How does a helix hold on to a site that mixes exposed strand backbone, oily side chains and charges of both signs? Polar groups must give up water to meet a partner, while nonpolar groups must find a shape that fits. That is the problem posed by our target, a NUDIX domain-containing protein from the Asgard group. All structures and outcomes here are computed, with no binding measurement behind them.

Target sequence: MSETKSRILNVVVAGIRDTVENKWLLIRRERGDYIGKWALVGGKLEFGETIKEACLREVLEETNLRVKWEKQTAIINERLIDHNTKKQLKQFLIFLAETTVKAGKVKETDEGNLSWFSEEEIRNMKRDIIPSDFFMLTNILIPNNQFPETIEIDMIQNGNELYIAKIVNQNET

Starting binder: SARELQERLLEALDKRFEELDERLEKTTDEADRKRIQERITAVLYARQELTIFFFQFRRAGMTGGEIDEFVARVREVLRAIQ

A model of the two together, with the target as the first chain:
């Protein structure tokens, strides 16, 4: 009997900003959830790590960049719901952080798909970026906002369509 | 109020989605199905944009520039549900 289908994944997600060019680093998903979409760099919090340690480790592993930790900007509780069955497919508890680097240079790799994007480019990529990551970029990271309260996001998957159905902070009804 | 406006707009978009989804189920011509699917996608992204904007509005209120952007997005939603 598989019970792994009902667990919450604790993840760290990093906004990585190049302070010289004022651009943000995204990775195109090639494996796992949301294949083909652009996303912020991140991964699972491992047993024994602080949030900062997990963030810096994931950034180094995925990008080879050594970034400066600036701050945690938000906690997001994201539920992914299937449109047709109405069942919850996944849940992510996301610790969102801002990090910076000067003149960050990334190489094409076999994973291959790191690119720097300007604010203007990101705002024109709403269909190409994972919807919750798009919200994090446009509403938290780029405007330099910080949310002390947990943000609750419901995402719906309907075939190849993926969209945000609900966003509230934890104190809203 | 802003909450009541959001609820009406989201309800209208949800109704439009359901109409398009029902029409898609009844349509067999592949070109027509593709056009309906593109319209469904547009309605869903308009719904997402409104959800994000109303979240921001509830948190911070609005400046003059934000009001103009909000009005533009309301107009965009209204076009999507025609």
């Amino acid at each position: 009997m598989s019970e792994t289908k009902s667990r919450i994944l604790n993840v760290v997600v990093a906004g990585i900003r190049d302070t010289v060019e004022n651009k943000w680093l995204l990775i195109r998903r090639e494996r796992g959830d949301y294949i083909g979409k652009w996303a912020l760099v991140g991964g699972k919090l491992e047993f024994g790590e602080t949030i900062k340690e997990a963030c810096l480790r994931e950034v180094l592993e995925e990008t080879n960049l050594r970034v400066k930790w600036e701050k945690q900007t938000a906690i997001i509780n994201e539920r992914l719901i299937d449109h047709n069955t109405k069942k919850q497919l996944k849940q992510f508890l996301i610790f969102l952080a801002e990090t910076t680097v000067k003149a960050g240079k990334v190489k094409e790799t076999d994973e291959g798909n790191l690119s720097w994007f300007s604010e203007e480019e990101i705002r024109n990529m709403k269909r190409d970026i994972i919807p919750s990551d798009f919200f994090m970029l446009t509403n938290i990271l780029i405007p330099n906002n910080q949310f002390p309260e947990t943000i609750e996001i419901d995402m719906i998957q309907n075939g190849n369509e993926l969209y945000i159905a609900k966003i509230v902070n934890q104190n809203e009804t | 109020s802003a909450r009541e406006l959001q609820e009406r707009l989201l309800e209208a978009l949800d109704k439009r989605f359901e109409e398009l989804d029902e029409r898609l189920e009844k349509t067999t011509d592949e070109a027509d199905r593709k056009r309906i699917q593109e319209r469904i996608t547009a309605v869903l992204y308009a719904r997402q944009e409104l959800t994000i904007f109303f979240f921001q509005f509830r948190r911070a209120g609005m400046t003059g520039g934000e009001i103009d952007e909000f009005v533009a997005r309301v107009r965009e939603v209204l076009r999507a549900i025609q």

The binder lays its second helix along the target's strand around I164, with its first helix reaching the target's H83. Mutations always refer to the binder. Each candidate is built on, and compared with, the best design so far, which we call the template.

How does F17A/Q48N/F55M compare with the template in affinity? Prediction: it falls far short, with no reliable pose. In the template, binder F17 rests on target H83, Q48 hydrogen-bonds to the backbone of target I164, and F55 lies among target F135, F147, I151 and I167. Removing both rings and shortening the amide plausibly weakens all these attachments.

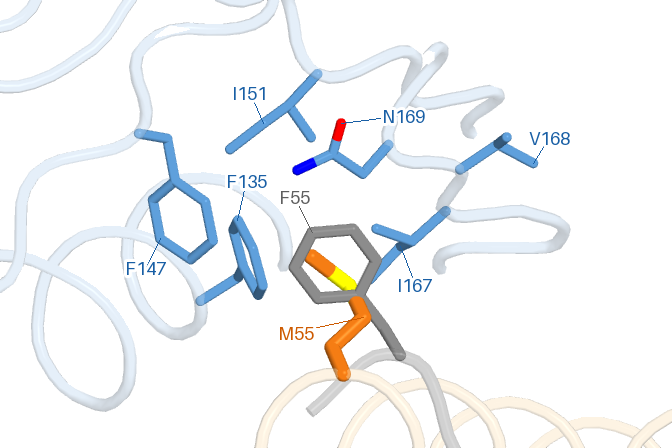
F55M near target F135, F147 and I167, with the old side chain gray, the new one orange and target residues blue. Throughout, dashed lines are the polar contacts of just the one model drawn; the text counts only contacts that most of the models share.

Could L10K/T41V/L44M give the binder a tighter hold? Prediction: yes, tighter, and this becomes the template. Binder V41 still lies against target E161, though without threonine's hydrogen bond. Flexible M44 keeps leucine's contacts with target E161 and Y163 and extends to N158 and L162, while K10 makes no lasting contact. Elsewhere, binder F17, D21 and T51 gain contacts, and I52 and F55 lose some. A better fit along the strand may explain the gain.

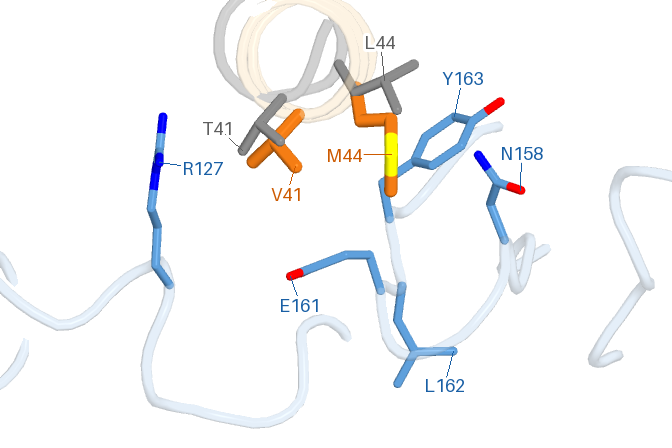
L44M and T41V beside target N158, E161, L162 and Y163.

Has F55D/R59E improved binding? Prediction: no, it declines sharply, and no dependable pose emerges. Binder F55 sat against target F135, F147 and I167, while R59 leaned on target F147 and hydrogen-bonded to N145. Carboxylates are costly to strip of water, so they probably suit this oily patch poorly.

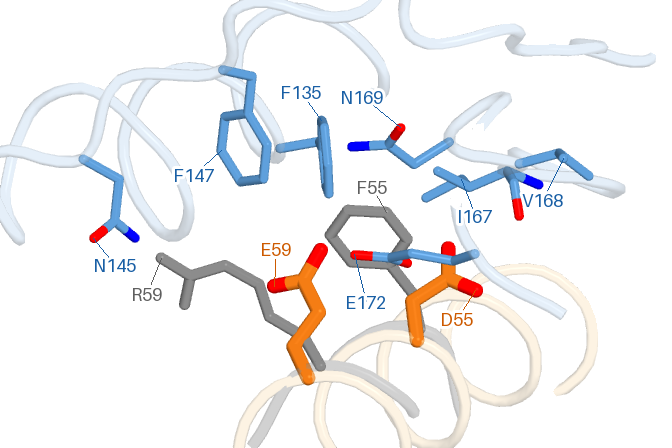
F55D and R59E, laid onto the earlier pose, near target F135, N145 and F147.

Up, down or flat: how does Y45E/I52V/R59Q affect binding? Prediction: far down. Binder E45 adds a salt bridge to target R127, where tyrosine only packed, and V52 settles on target F135, which isoleucine grazed. Q59 trades a hydrogen bond with target N145 for one with E172, and binder F17 leaves target Y163. These contacts do not explain so large a loss.

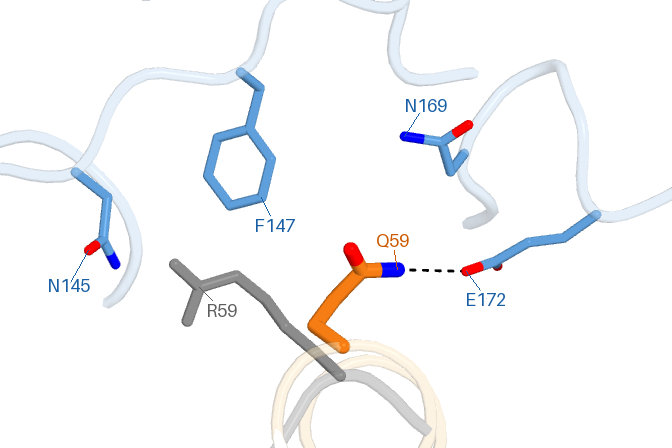
R59Q among target N145, F147, N169 and E172.

What is your call on E49W/F55Y/R59K: keep, cut or indifferent? Prediction: cut; binding worsens greatly and the pose is uncertain. Tryptophan cannot reproduce the salt bridge from binder E49 to target K126. Tyrosine brings a hydroxyl to the oily patch, and lysine lacks arginine's flat tip for lying against target F147. Any of these could contribute.

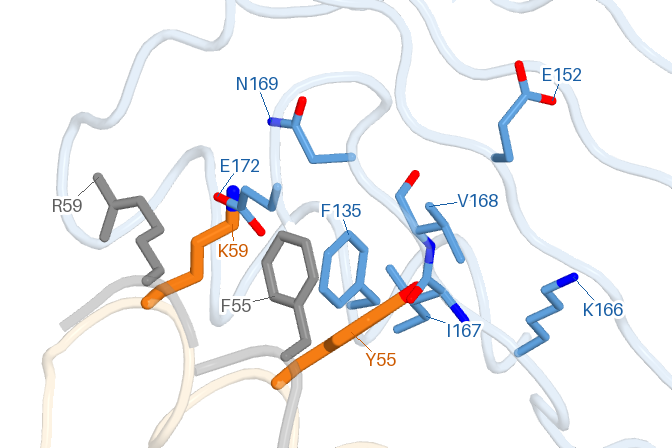
F55Y and R59K, laid onto the earlier pose, near target F135, I167 and E172.

Does Q48E/R59Y improve recognition of the target? Prediction: no, recognition worsens. Binder E48 retains a hydrogen bond to the target's I164 backbone and adds salt bridges to K126 and R127. Y59 lies on target F147 and N169 but loses the bond to N145, while binder F17 and M44 lose some packing. The new salt bridges may not repay the cost of burying a charge.

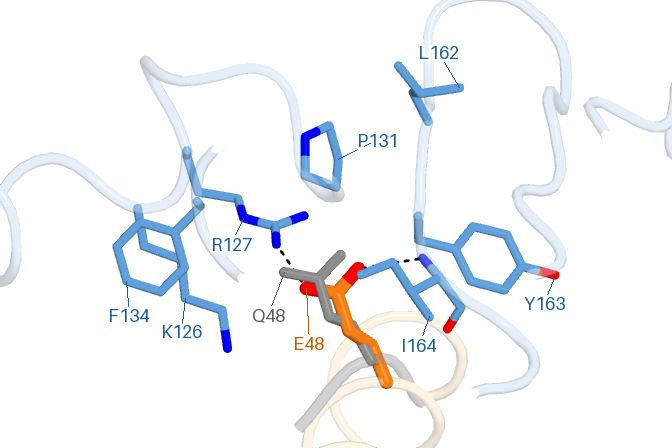
Q48E beside target K126, R127, Y163 and I164.

Where does I40A/Y45R/R59V stand against the template? Prediction: far below it, without a trustworthy pose. Binder I40 only brushed target N158, but Y45 rested on target R127, where another arginine would presumably be repelled. Valine also cannot make the hydrogen bond that binder R59 offered target N145.

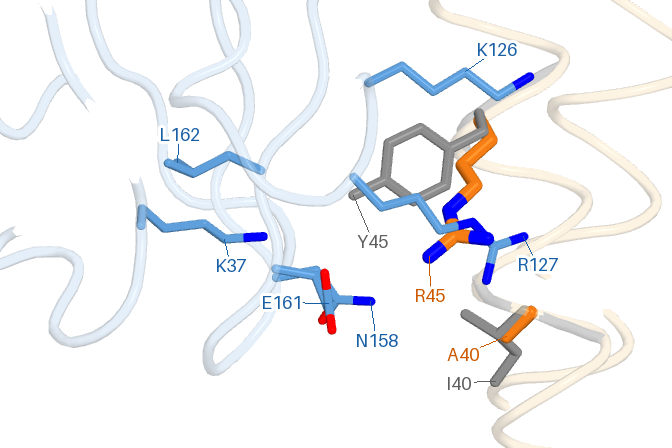
Y45R and I40A, laid onto the earlier pose, near target K126, R127 and N158.

Could A42N/M44F/F55H tighten the hold? Prediction: no, it is much looser, and no clear pose is found. Binder A42 scarcely reached target R127, so it had little contact to lose. A rigid ring may fit worse than M44 along target N158 to Y163, and histidine offers target F135 and F147 a smaller, more polar face than phenylalanine.

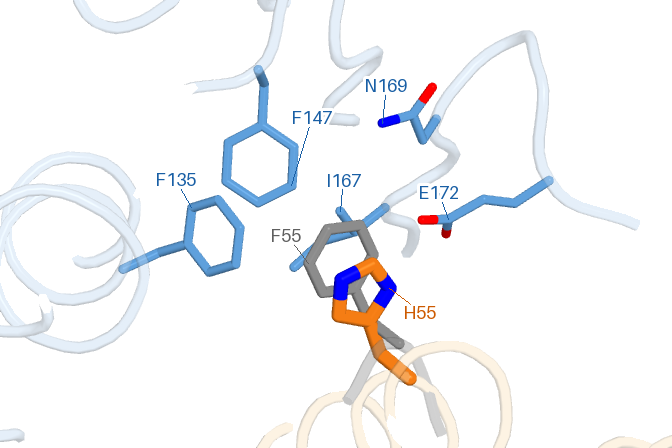
F55H, laid onto the earlier pose, near target F135, F147 and I167.

Is binding improved with R47I/F55W? Prediction: yes, and both mutations enter the template. Binder I47 stays on target Y163, giving up arginine's hydrogen bond to the A165 backbone. W55 keeps target F135, F147 and I167, reaches N139 and hydrogen-bonds to N169. Its broad ring and NH donor seem suited to an oily patch with a polar rim, though I47 may share the credit.

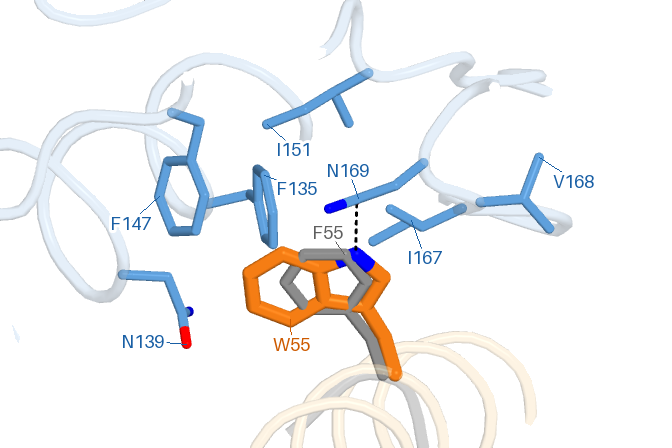
F55W among target F135, N139, F147, I167 and N169.

Which way does F17L/E49F move binding: up, down or flat? Prediction: steeply down, and the binder adopts a different pose. L17 has no stable contact where phenylalanine met target H83 and Y163. F49 lacks the salt bridge to target K126 and instead skims distant N169 and E172. The original residues may have helped hold the helices in register.

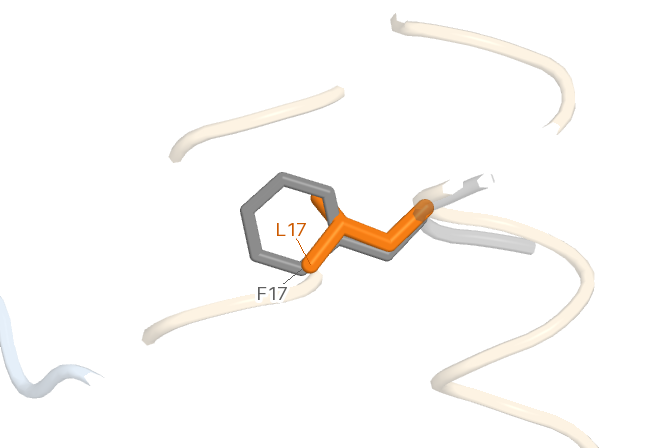
F17L, with the old binder laid onto the new pose and no target residue close enough to draw.

Keep, cut or indifferent on Y45F/E49M? Prediction: cut; binding is far weaker and the pose unresolved. Binder position 45 keeps the ring that lay on target R127 and loses only its hydroxyl, while methionine removes the charge that paired with target K126. The lost salt bridge is the likelier cause, but it is not tested alone.

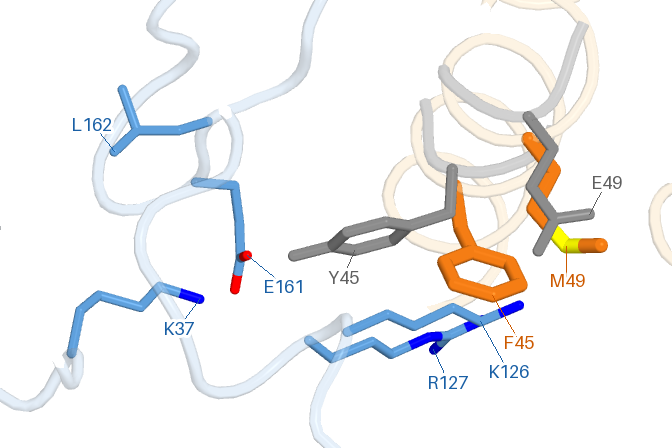
Y45F and E49M, laid onto the earlier pose, near target K126 and R127.

Does D21E/A42D/M62A confer better recognition? Prediction: yes, recognition improves, and all three mutations join the template. The longer binder E21 keeps the hydrogen bond to target H83 and now packs against it too. D42 forms a salt bridge with target R127, which alanine hardly touched. Loop position 62 has no regular contact either way. The gain plausibly comes from adding contacts while preserving the existing ones.

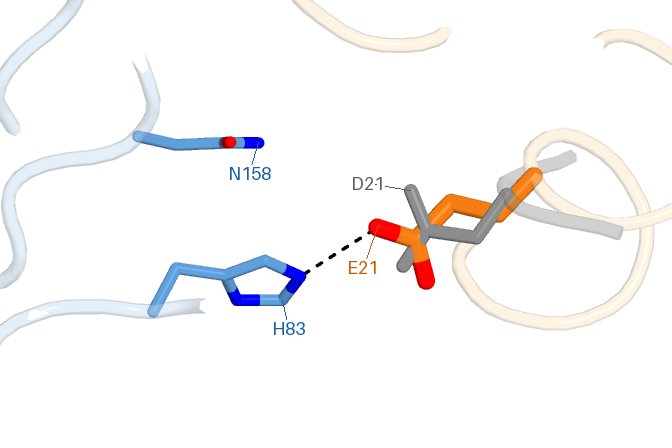
D21E near target H83 and N158.

How does the affinity of W55Y/T63Q compare with the template's? Prediction: it falls short. Binder Y55 still touches target F135, I167 and N169, but loses N139, F147 and the hydrogen bond to N169. Loop position 63 stays out of steady contact, which points toward the smaller ring as the cause.

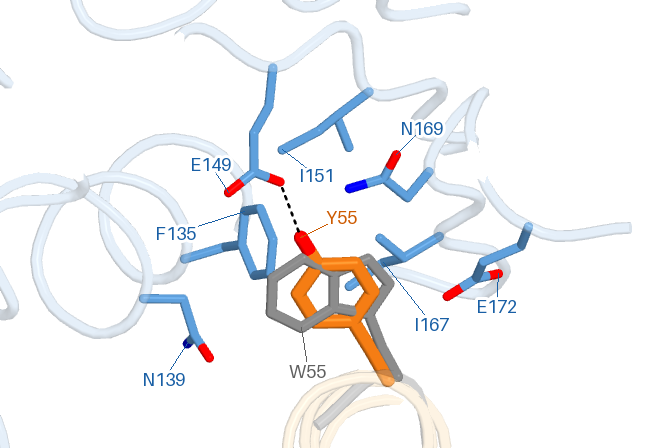
W55Y among target F135, N139, I167 and N169.

Might T51V/W55Y/G61R grip the target more tightly? Prediction: no, far more loosely. Binder V51 lies along the strand but lacks threonine's hydroxyl, which bonded to the backbone of target A165. Y55 finds a hydrogen bond to target E149 while losing N139, F147 and N169. R61, in the loop, finds no lasting partner.

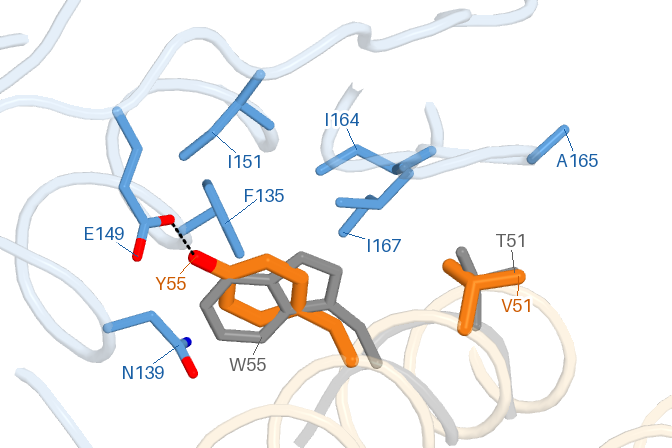
W55Y and T51V near target F135, E149, A165 and I167.

Against the template, has T51V/W55Y/T63Q improved binding? Prediction: no, it declines greatly. Binder Y55 again trades tryptophan's wider contacts for a bond to target E149, R59 pairs with that same glutamate, and Q63 stays unengaged. Only T51V separates this candidate from the milder loss of W55Y/T63Q, suggesting that the hydrogen bond to the target's A165 backbone matters.

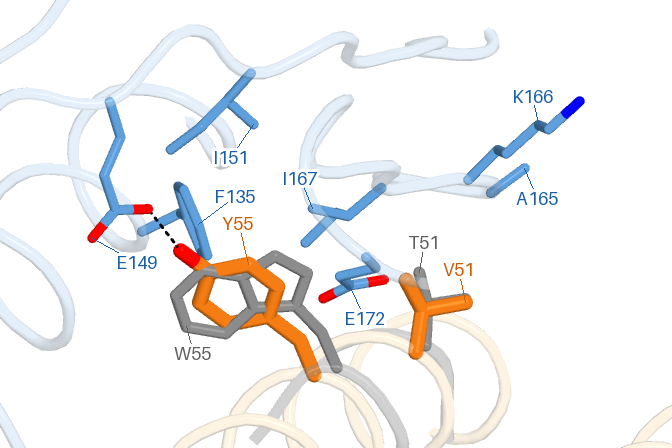
W55Y and T51V beside target F135, E149, A165 and K166.

Up, down or flat for Y45V/E49T? Prediction: down. Binder V45 still touches target R127 and also reaches K126, while I52 gains target F135. But short, neutral T49 only grazes target K126, and the extra packing apparently fails to replace glutamate's salt bridge.

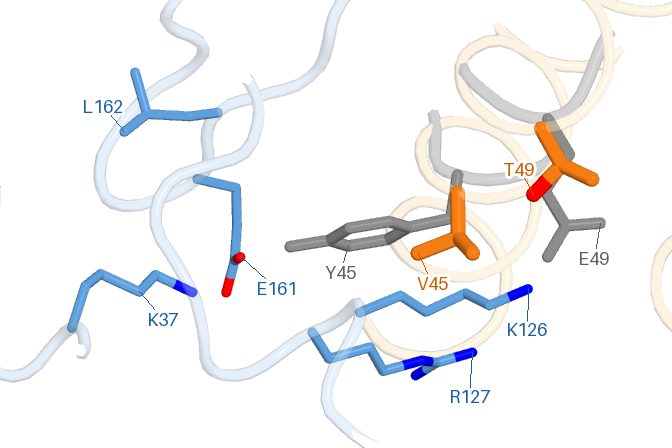
Y45V and E49T near target K126 and R127.

Would you keep E4A/W55Y, cut it, or be indifferent? Prediction: cut; binding worsens markedly. Binder position 4, on the first helix, has no persistent contact before or after. Y55 retains only target F135 and I167, and a new salt bridge from binder R59 to target E149 does not appear to compensate.

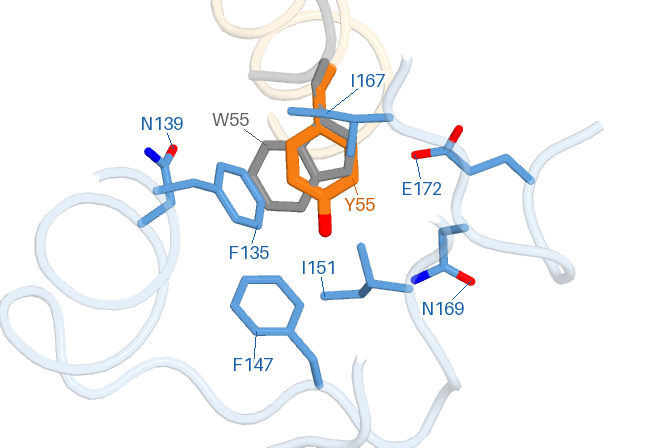
W55Y among target F135, N139, F147 and I167.

Does V43T/W55Y/G61R improve recognition? Prediction: no, recognition is much worse. Binder positions 43 and 61 make no steady contact in either form, although they could affect the fold. Y55 once more gives up target N139, F147 and N169, the loss of reach that probably matters most.

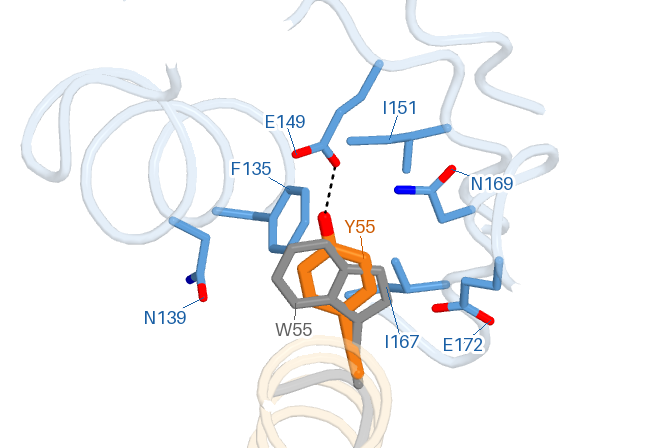
W55Y near target F135, N139, I167 and N169.

The best design overall carries L10K/D21E/T41V/A42D/L44M/R47I/F55W/M62A. It is predicted to bind far better than the start, with a confidently modelled interface.

Final binder: SARELQERLKEALDKRFEELEERLEKTTDEADRKRIQERIVDVMYAIQELTIFFWQFRRAGATGGEIDEFVARVREVLRAIQ

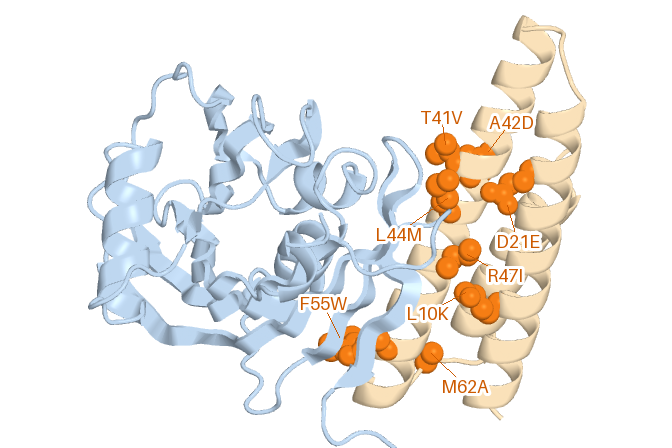
The whole final complex, with the target pale blue, the binder pale orange and side chains that differ from the start as orange spheres.

So what does this target want? Since the mutations came in groups, the preferences at single positions are inferences. The predictions favor tryptophan at binder position 55, covering target F135, F147 and I167 and bonding to N169. Along the target's strand, they favor nonpolar V41, M44 and I47 on the binder, followed by Q48, T51 and R58, which hydrogen-bond to the backbone of target I164, A165 and I167, respectively. Facing the target's K126 and R127, they favor acids at binder positions 49 and 42, with Y45 resting on R127. At the target's H83, they favor the binder's aromatic F17 and the long reach of E21.

The predictions discourage smaller or charged side chains at binder position 55, removing the hydroxyl at 51, and neutralizing 49. Every candidate that replaces binder R59 also fares worse, though always alongside other mutations. New salt bridges occur in both better and worse candidates, and seem most useful when the existing packing and backbone hydrogen bonds stay intact.